The target is GrxC, a glutaredoxin-family protein from an uncultured Caudovirales phage.

Target sequence: MIEVYGKDGCNYCTLAQKLLDEKKISYDYIKLGVDITSEEFKEKFPGQKTVPVIVAHGMKVGGYTELVDYIEETSGGYGEQQL

Starting nanobody, numbered sequentially along its chain: QVQLQESGGGLVQAGGSLRLSCAASGGTSSIEGMAWFRQAPGKAREFAAGIQFSGGTTDYEDSVKGRFTISRDNAKNTMYLQMNSLKPEDTAVYYCAANARVETDDGDDTGSKMYWGKGTQVTVSS

Backbone model:
């Protein structure tokens, strides 16, 4: 299970969701200020200043760039990453 | 730099058991969680089991729930996967993964990175 922490008006949050949708990977979108308070977010991710934050199976993957790398490593069975 | 080394893979008959180990070294105090992924022939690498170090929360893929148990030994920085009641469908390369904090140059923003082991083959014969 993948979780995406994000907010409205965040371009990379949108790109992360589009990438996951395109790859047909299930995820929950957790909106700051709606699904989690800013204080809860800071407690969960100390020192984190940016969104999106991607969590896979309870493990913080990082942001959008790290999500791209994560998908490449976990989706390698579809061919394009064999080079 | 976190380095991960898997061991314990092998050939086992259906219904048998195996215990996988993943030893972590290098920067291990920054590890926030560890997991096992598996990749069957012709398929994508898929999550099997994971453990968060804070709180000790575990998570399992539905197909292994009740059969696999993830655990860790904090003193040795080692994670284990006890695999019981193995089925031919469990045949895969099992990869250890770890999430670790990575400090930025300025130290104000905490990054994160996943590290992967080389994998260990598990083959379950019918």
């Amino acid at each position: 299970m993948i979780e995406v922490y994000g907010k409205d008006g965040c371009n990379y949050c949108t790109l992360a969701q589009k990438l996951l949708d395109e790859k047909k990977i299930s995820y929950d979108y957790i909106k700051l200020g709606v699904d989690i308070t800013s204080e809860e977010f800071k407690e969960k991710f100390p020192g984190q200043k940016t969104v999106p934050v991607i969590v896979a199976h309870g493990m913080k993957v990082g942001g959008y760039t790290e999500l791209v790398d994560y998908i490449e490593e976990t989706s390698g069975g579809y061919g394009e990453q064999q080079l | 730099q976190v380095q991960l080394q898997e061991s314990g893979g092998g050939l086992v008959q259906a219904g048998g058991s195996l215990r996988l180990s993943c030893a972590a070294s290098g920067g291990t105090s920054s590890i926030e969680g560890m997991a096992w992924f598996r990749q069957a022939p012709g398929k994508a690498r898929e999550f099997a089991a994971g453990i968060q170090f804070s709180g000790g929360t575990t998570d399992y893929e539905d197909s292994v729930k009740g059969r696999f148990t993830i655990s860790r030994d904090n003193a040795k920085n080692t994670m284990y996967l006890q695999m019981n009641s193995l089925k031919p469908e469990d045949t895969a390369v099992y990869y250890c993964a770890a999430n670790a904090r990575v400090e930025t140059d300025d130290g104000d923003d905490t990054g994160s990175k996943m590290y992967w082991g080389k994998g260990t083959q598990v083959t379950v014969s019918s």

Every structure and binding effect described here is computed, not measured.

Only variants that improve binding are worth keeping. Does the binder mutation Asp109→Lys qualify? It doesn't; predicted binding is flat. The starting nanobody has no reliable placement on the target, and reversing this CDR3 charge does not supply one. The start remains the running best.

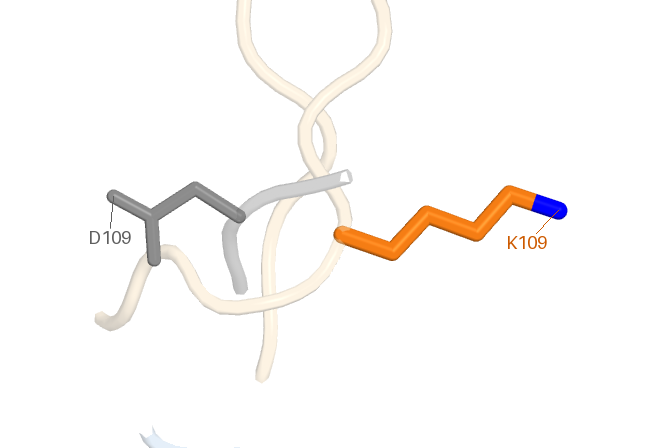
Asp109→Lys, with the old binder laid onto the new pose: the old side chain is gray and the new one orange, while target residues, blue in these close-ups, are too distant to appear. Here and below, any dashes link polar atoms that lie close in one sampled model; the text counts only contacts that most of the models share.

Does Met34→Trp reduce the binder's affinity for the target? No, predicted affinity stays about the same. Even with a large aromatic ring at this CDR1 position, the binding arrangement remains uncertain.

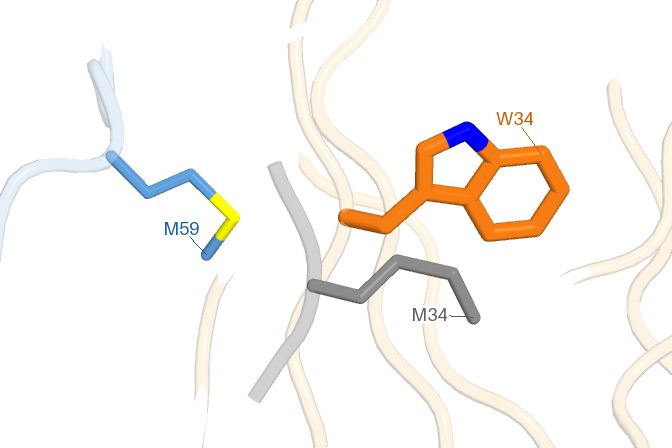
Met34→Trp, with target Met59.

What would you expect Ala35→Leu + Asp109→Tyr to do to binding strength? They probably weaken it, by the prediction. Both add bulk, in CDR1 and CDR3 respectively, but without a dependable pose neither can be singled out.

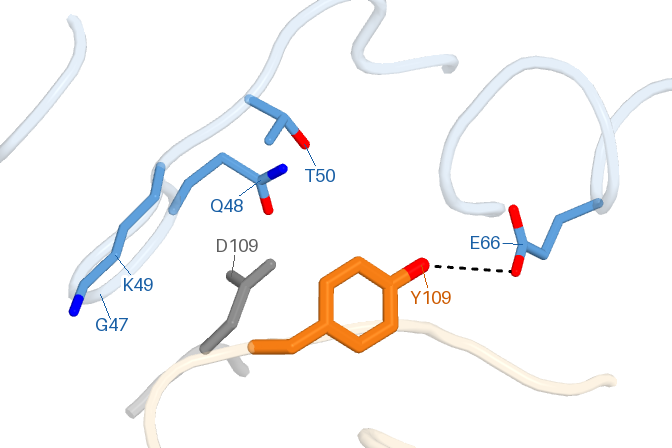
Asp109→Tyr, with target Gly47, Gln48, Lys49, Thr50 and Glu66.

Does Asp108→Gln qualify as an improvement? It doesn't; computed binding hardly moves. Replacing this CDR3 acid with a neutral amide leaves the nanobody without a settled site.

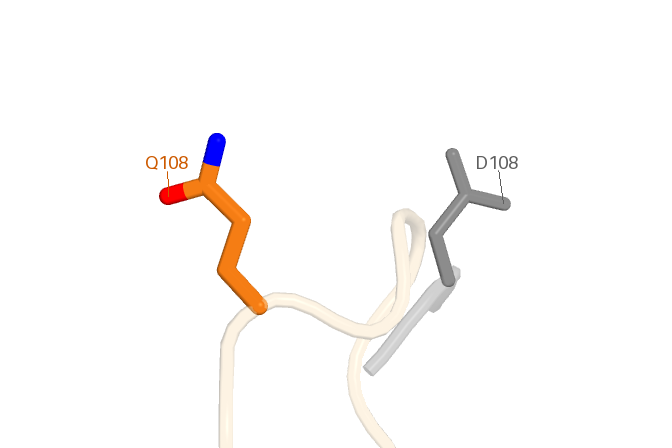
Asp108→Gln, with the old binder laid onto the new pose and no target residue near enough to draw.

Does Ala97→Ser + Asp109→Ile lower affinity? No, the prediction is essentially unchanged. CDR3 gains a hydroxyl at its base and trades an acid for a hydrocarbon, yet still has no trustworthy contacts.

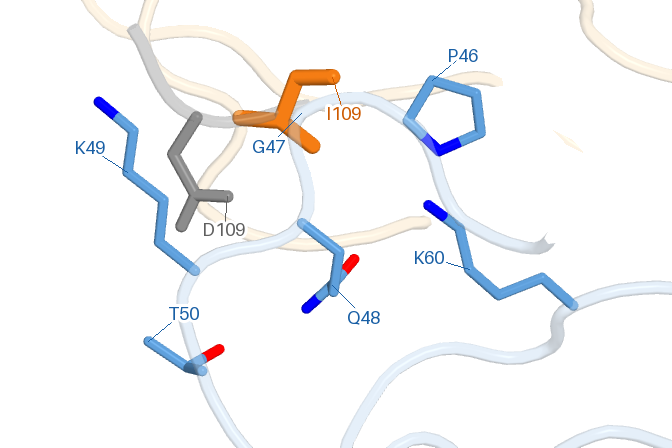
Asp109→Ile, with target Pro46 through Thr50 and Lys60.

What, if anything, should Ala35→Asp do to binding? It is predicted to weaken it. No reliable pose is available to explain why. Still, both variants that replace this alanine have lost ground, which suggests a position with little tolerance for larger side chains.

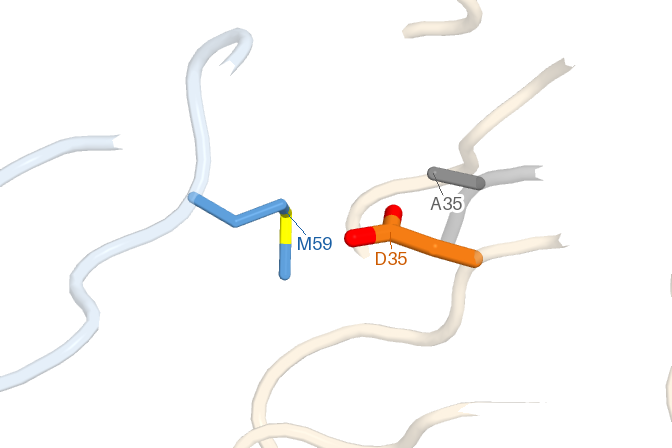
Ala35→Asp, with target Met59.

Does Gly107→Asp + Thr110→Val earn a place? It does; predicted binding goes up, and a credible pose emerges. Binder Val110 rests against target Gly47, while Asp107 makes no lasting target contact. Valine resembles threonine without the hydroxyl and may suit the exposed backbone of a glycine, whereas Asp107 could restrict the shape of CDR3. Their contributions cannot be separated, and both enter the running best.

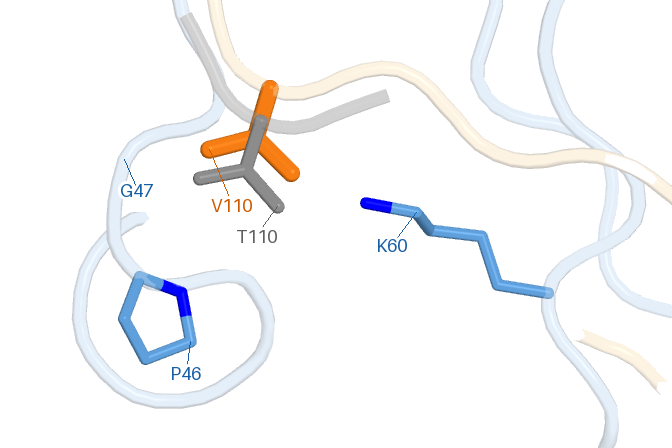
Thr110→Val, with target Pro46, Gly47 and Lys60.

Does Asp109→Lys + Ser112→Leu reduce affinity? Yes, predicted affinity falls sharply, and the pose becomes unreliable. In the running best, binder Asp109 lies against target Gln48 and Lys49 and hydrogen-bonds to the Lys49 backbone. Binder Ser112 touches target Lys60 and hydrogen-bonds to its backbone. A lysine at 109 might be repelled by Lys49, and leucine might crowd Lys60; either could contribute.

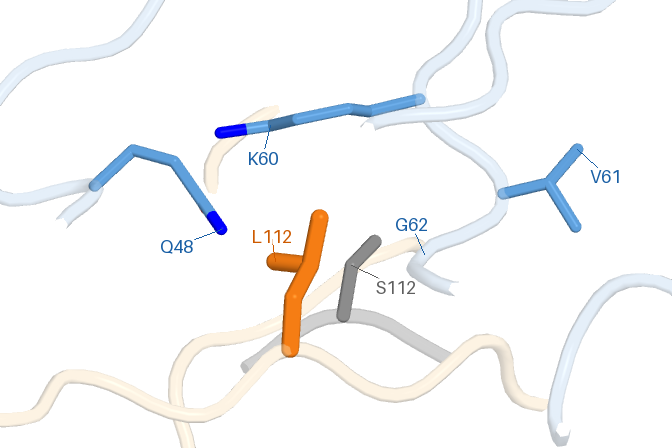
Ser112→Leu, with target Gln48, Lys60, Val61 and Gly62.

What would you expect of Asp109→Gly? Weaker binding is the prediction. Glycine only grazes target Gly47 and Lys49, giving up aspartate's packing and its hydrogen bond to the Lys49 backbone. Binder Asn99 gains contact with target Lys60, apparently too little to compensate. This single mutation indicates that the side chain at 109 matters once the nanobody is seated.

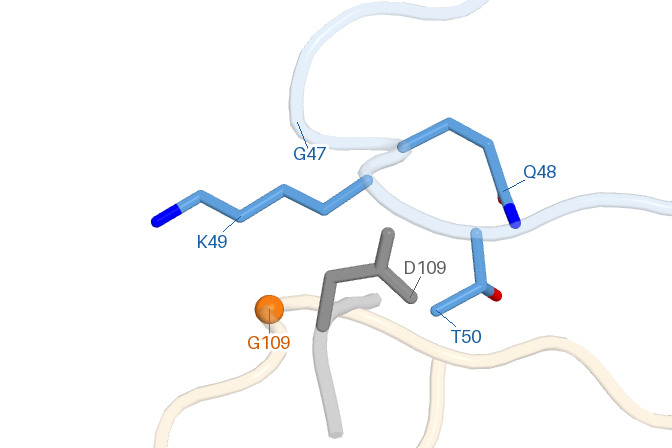
Asp109→Gly, with target Gly47, Gln48, Lys49 and Thr50.

Is Asp109→Ala + Ser112→Asp worth keeping? It isn't; computed binding goes down, and the placement is again uncertain. Alanine lacks the carboxylate that sat beside target Lys49. An acid at 112 might seem a match for target Lys60, but serine's hydrogen bond there is to the backbone, so a charge need not help. The pair does not reveal which mutation costs more.

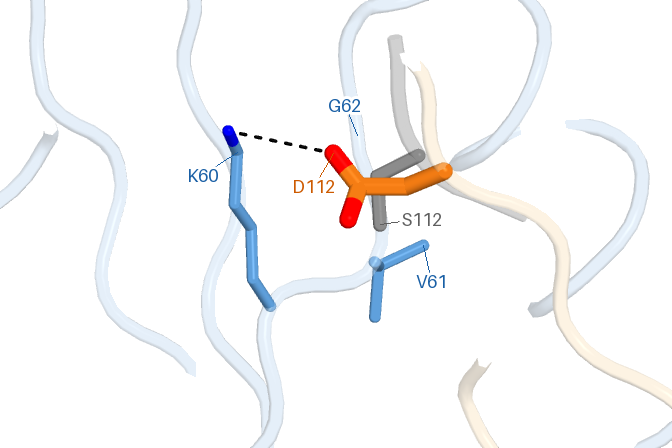
Ser112→Asp, with target Lys60, Val61 and Gly62.

Does Ser112→Ala reduce affinity? No, it raises predicted affinity greatly. Alanine still packs against target Lys60, although serine's hydrogen bond to that backbone is gone. The contacts alone do not explain so large a gain. Possibly a small nonpolar group fits here without the cost of stripping water from a hydroxyl. Ala112 joins the running best.

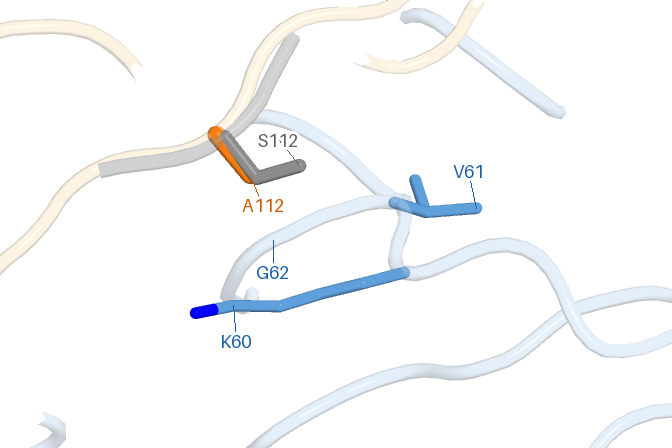
Ser112→Ala, with target Lys60, Val61 and Gly62.

How should Gln52→Leu + Lys113→Met affect binding? They are predicted to weaken it greatly, leaving no dependable pose. Binder Gln52, in CDR2, had rested on target Gly58, while Lys113, in CDR3, only brushed target Val61. Both mutations make polar side chains hydrophobic, but these modest contacts do not show which is responsible.

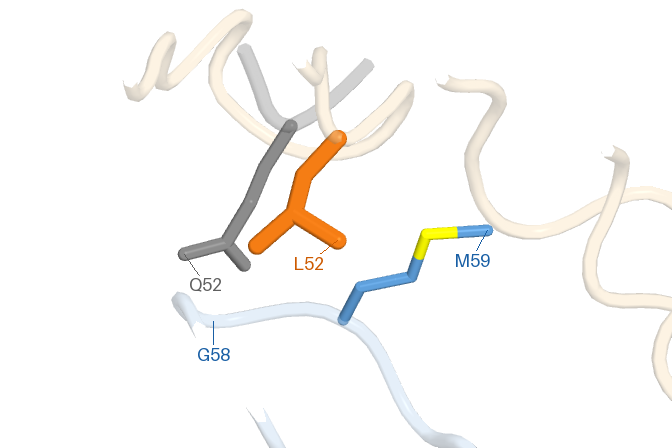
Gln52→Leu, with target Gly58 and Met59.

Does Gln52→Asp + Ala112→Leu qualify as an improvement? It doesn't; predicted binding drops steeply, and the pose is no longer credible. Aspartate puts a shorter, charged side chain where glutamine met target Gly58, and leucine adds bulk where alanine met target Lys60. Both variants with Leu112 have fared very poorly, consistent with limited room, though each carries another mutation.

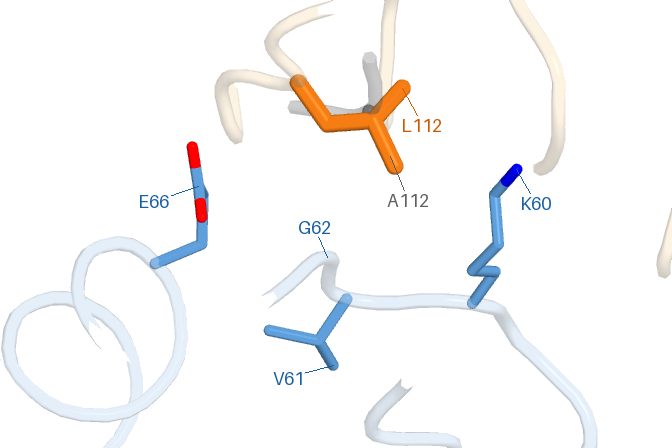
Ala112→Leu, with target Lys60, Val61, Gly62 and Glu66.

Does Ala35→Thr + Gln52→Thr lower affinity? Yes, by a large predicted margin. Binder Ala35 had packed against target Met59, but Thr35 scarcely reaches it; Thr52 keeps the contact with target Gly58. The nanobody shifts, and its Asp59 gains hydrogen bonds to target His57 and the Met1 backbone.

Meanwhile, binder Phe37 leaves target Tyr70, binder Arg45 loses its salt bridge with target Glu73, and binder Asn99 loses a hydrogen bond to the target Lys60 backbone. Extra bulk at 35 could be displacing the binder, in keeping with the earlier results there, but Thr52 may share the blame.

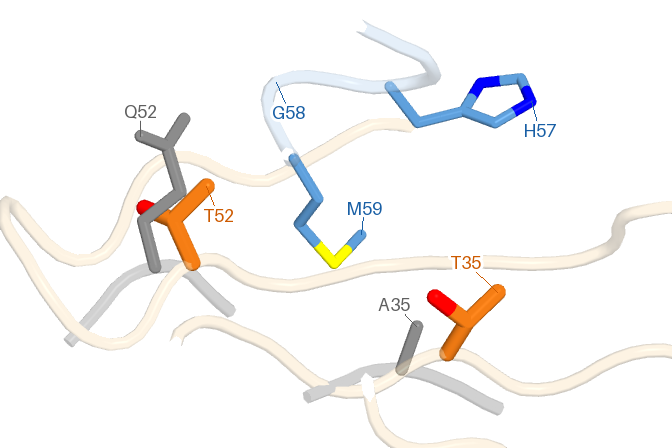
Ala35→Thr + Gln52→Thr, with target His57, Gly58 and Met59.

What, if anything, would Asp108→Gly do to binding? Probably nothing, according to the calculation. Binder Asp108 had hydrogen-bonded to target Lys49 through its own backbone. Glycine only skims target Gly47 and Lys49, but the backbone of binder Asp107 takes over the bond, which may explain the tolerance. The running best keeps Asp108.

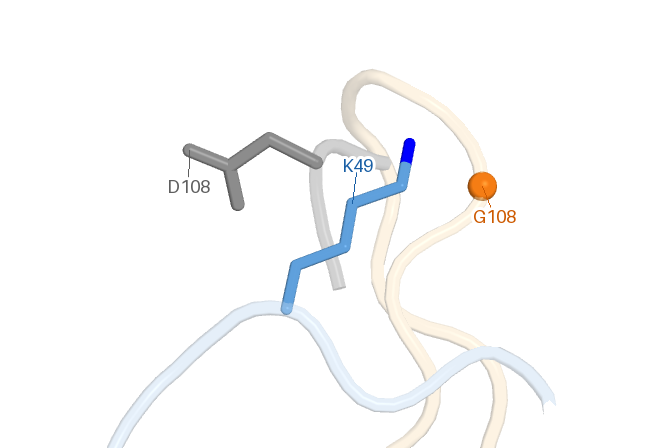
Asp108→Gly, with the old binder laid onto the new pose, beside target Lys49.

Does Gly56→Asp + Asp109→Glu earn a place? It does; predicted binding rises. Position 56, in CDR2, has no persistent target contact before or after. Binder Glu109 preserves the packing and backbone hydrogen bond at target Lys49 and also lies against Gln48, which aspartate was not doing in the running best. Binder Asn99 loses its hydrogen bond to the target Lys60 backbone. Glutamate's longer reach is a plausible benefit, but an indirect effect of Asp56 cannot be excluded. Both mutations are carried forward.

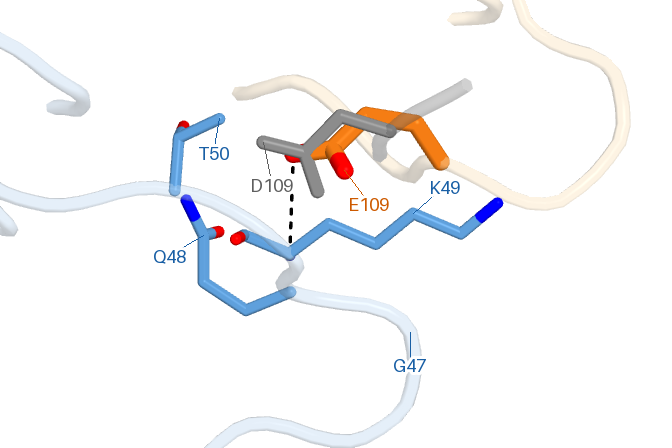
Asp109→Glu, with target Gly47, Gln48, Lys49 and Thr50.

Does Gln52→Ile + Glu109→Gly reduce affinity? Yes, the computed loss is large. Isoleucine touches target Gly58 and Met59, as glutamine did. Glycine, however, surrenders the packing on target Gln48 and Lys49 and the hydrogen bond, retaining only glancing contact with Gly47 and Lys49. Binder Asn99 regains its bond to the target Lys60 backbone without rescuing the variant. The earlier lone glycine mutation implicates position 109, although Ile52 may add to the loss.

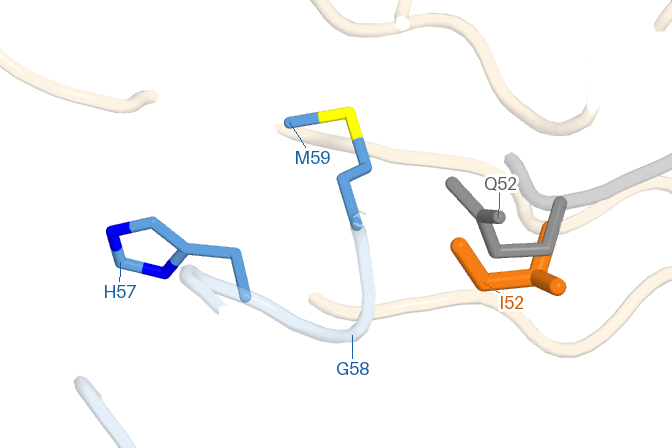
Gln52→Ile, with target His57, Gly58 and Met59.

The best design overall carries Gly56→Asp + Gly107→Asp + Asp109→Glu + Thr110→Val + Ser112→Ala. It is predicted to bind far better than the start, with moderate confidence in its interface.

Final sequence: QVQLQESGGGLVQAGGSLRLSCAASGGTSSIEGMAWFRQAPGKAREFAAGIQFSGDTTDYEDSVKGRFTISRDNAKNTMYLQMNSLKPEDTAVYYCAANARVETDDDDEVGAKMYWGKGTQVTVSS

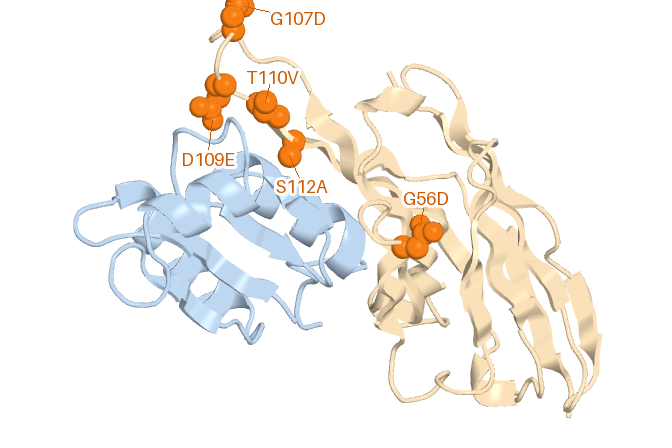
The final complex, with the target pale blue, the binder pale orange and side chains that differ from the start as orange spheres.

Against the target's Gly47–Lys49 loop, the predictions favor an acidic stretch of CDR3 followed by a compact hydrophobic residue. Binder Glu109 packs on Gln48 and Lys49 and hydrogen-bonds to the Lys49 backbone, while Val110 meets Gly47 through packing and a backbone-to-backbone hydrogen bond. Binder Asp108 forms a salt bridge with Lys49 in the final model, although it was dispensable in an earlier one.

Along the target's Met59–Val61 strand, they favor small nonpolar side chains at binder positions 35 and 112. Ala112 against Lys60 is the clearest single gain, and Ala35 sits against Met59, joined by binder Asn99 and by Met114, which also reaches Val61. Binder Gln52, on target Gly58 and Met59, seems worth retaining, though it was never replaced alone.

The framework completes the modelled interface, largely with aromatic side chains. Binder Phe37 and Trp116 cover target Tyr70 and Thr74, Phe47 meets target His57, and Arg45 pairs with target Glu73. These positions were not mutated, so their importance is inferred from the structure.

The predictions argue against enlarging binder position 35 or stripping the side chain from 109 and, less directly, against bulk or charge at 112 or a positive charge facing target Lys49.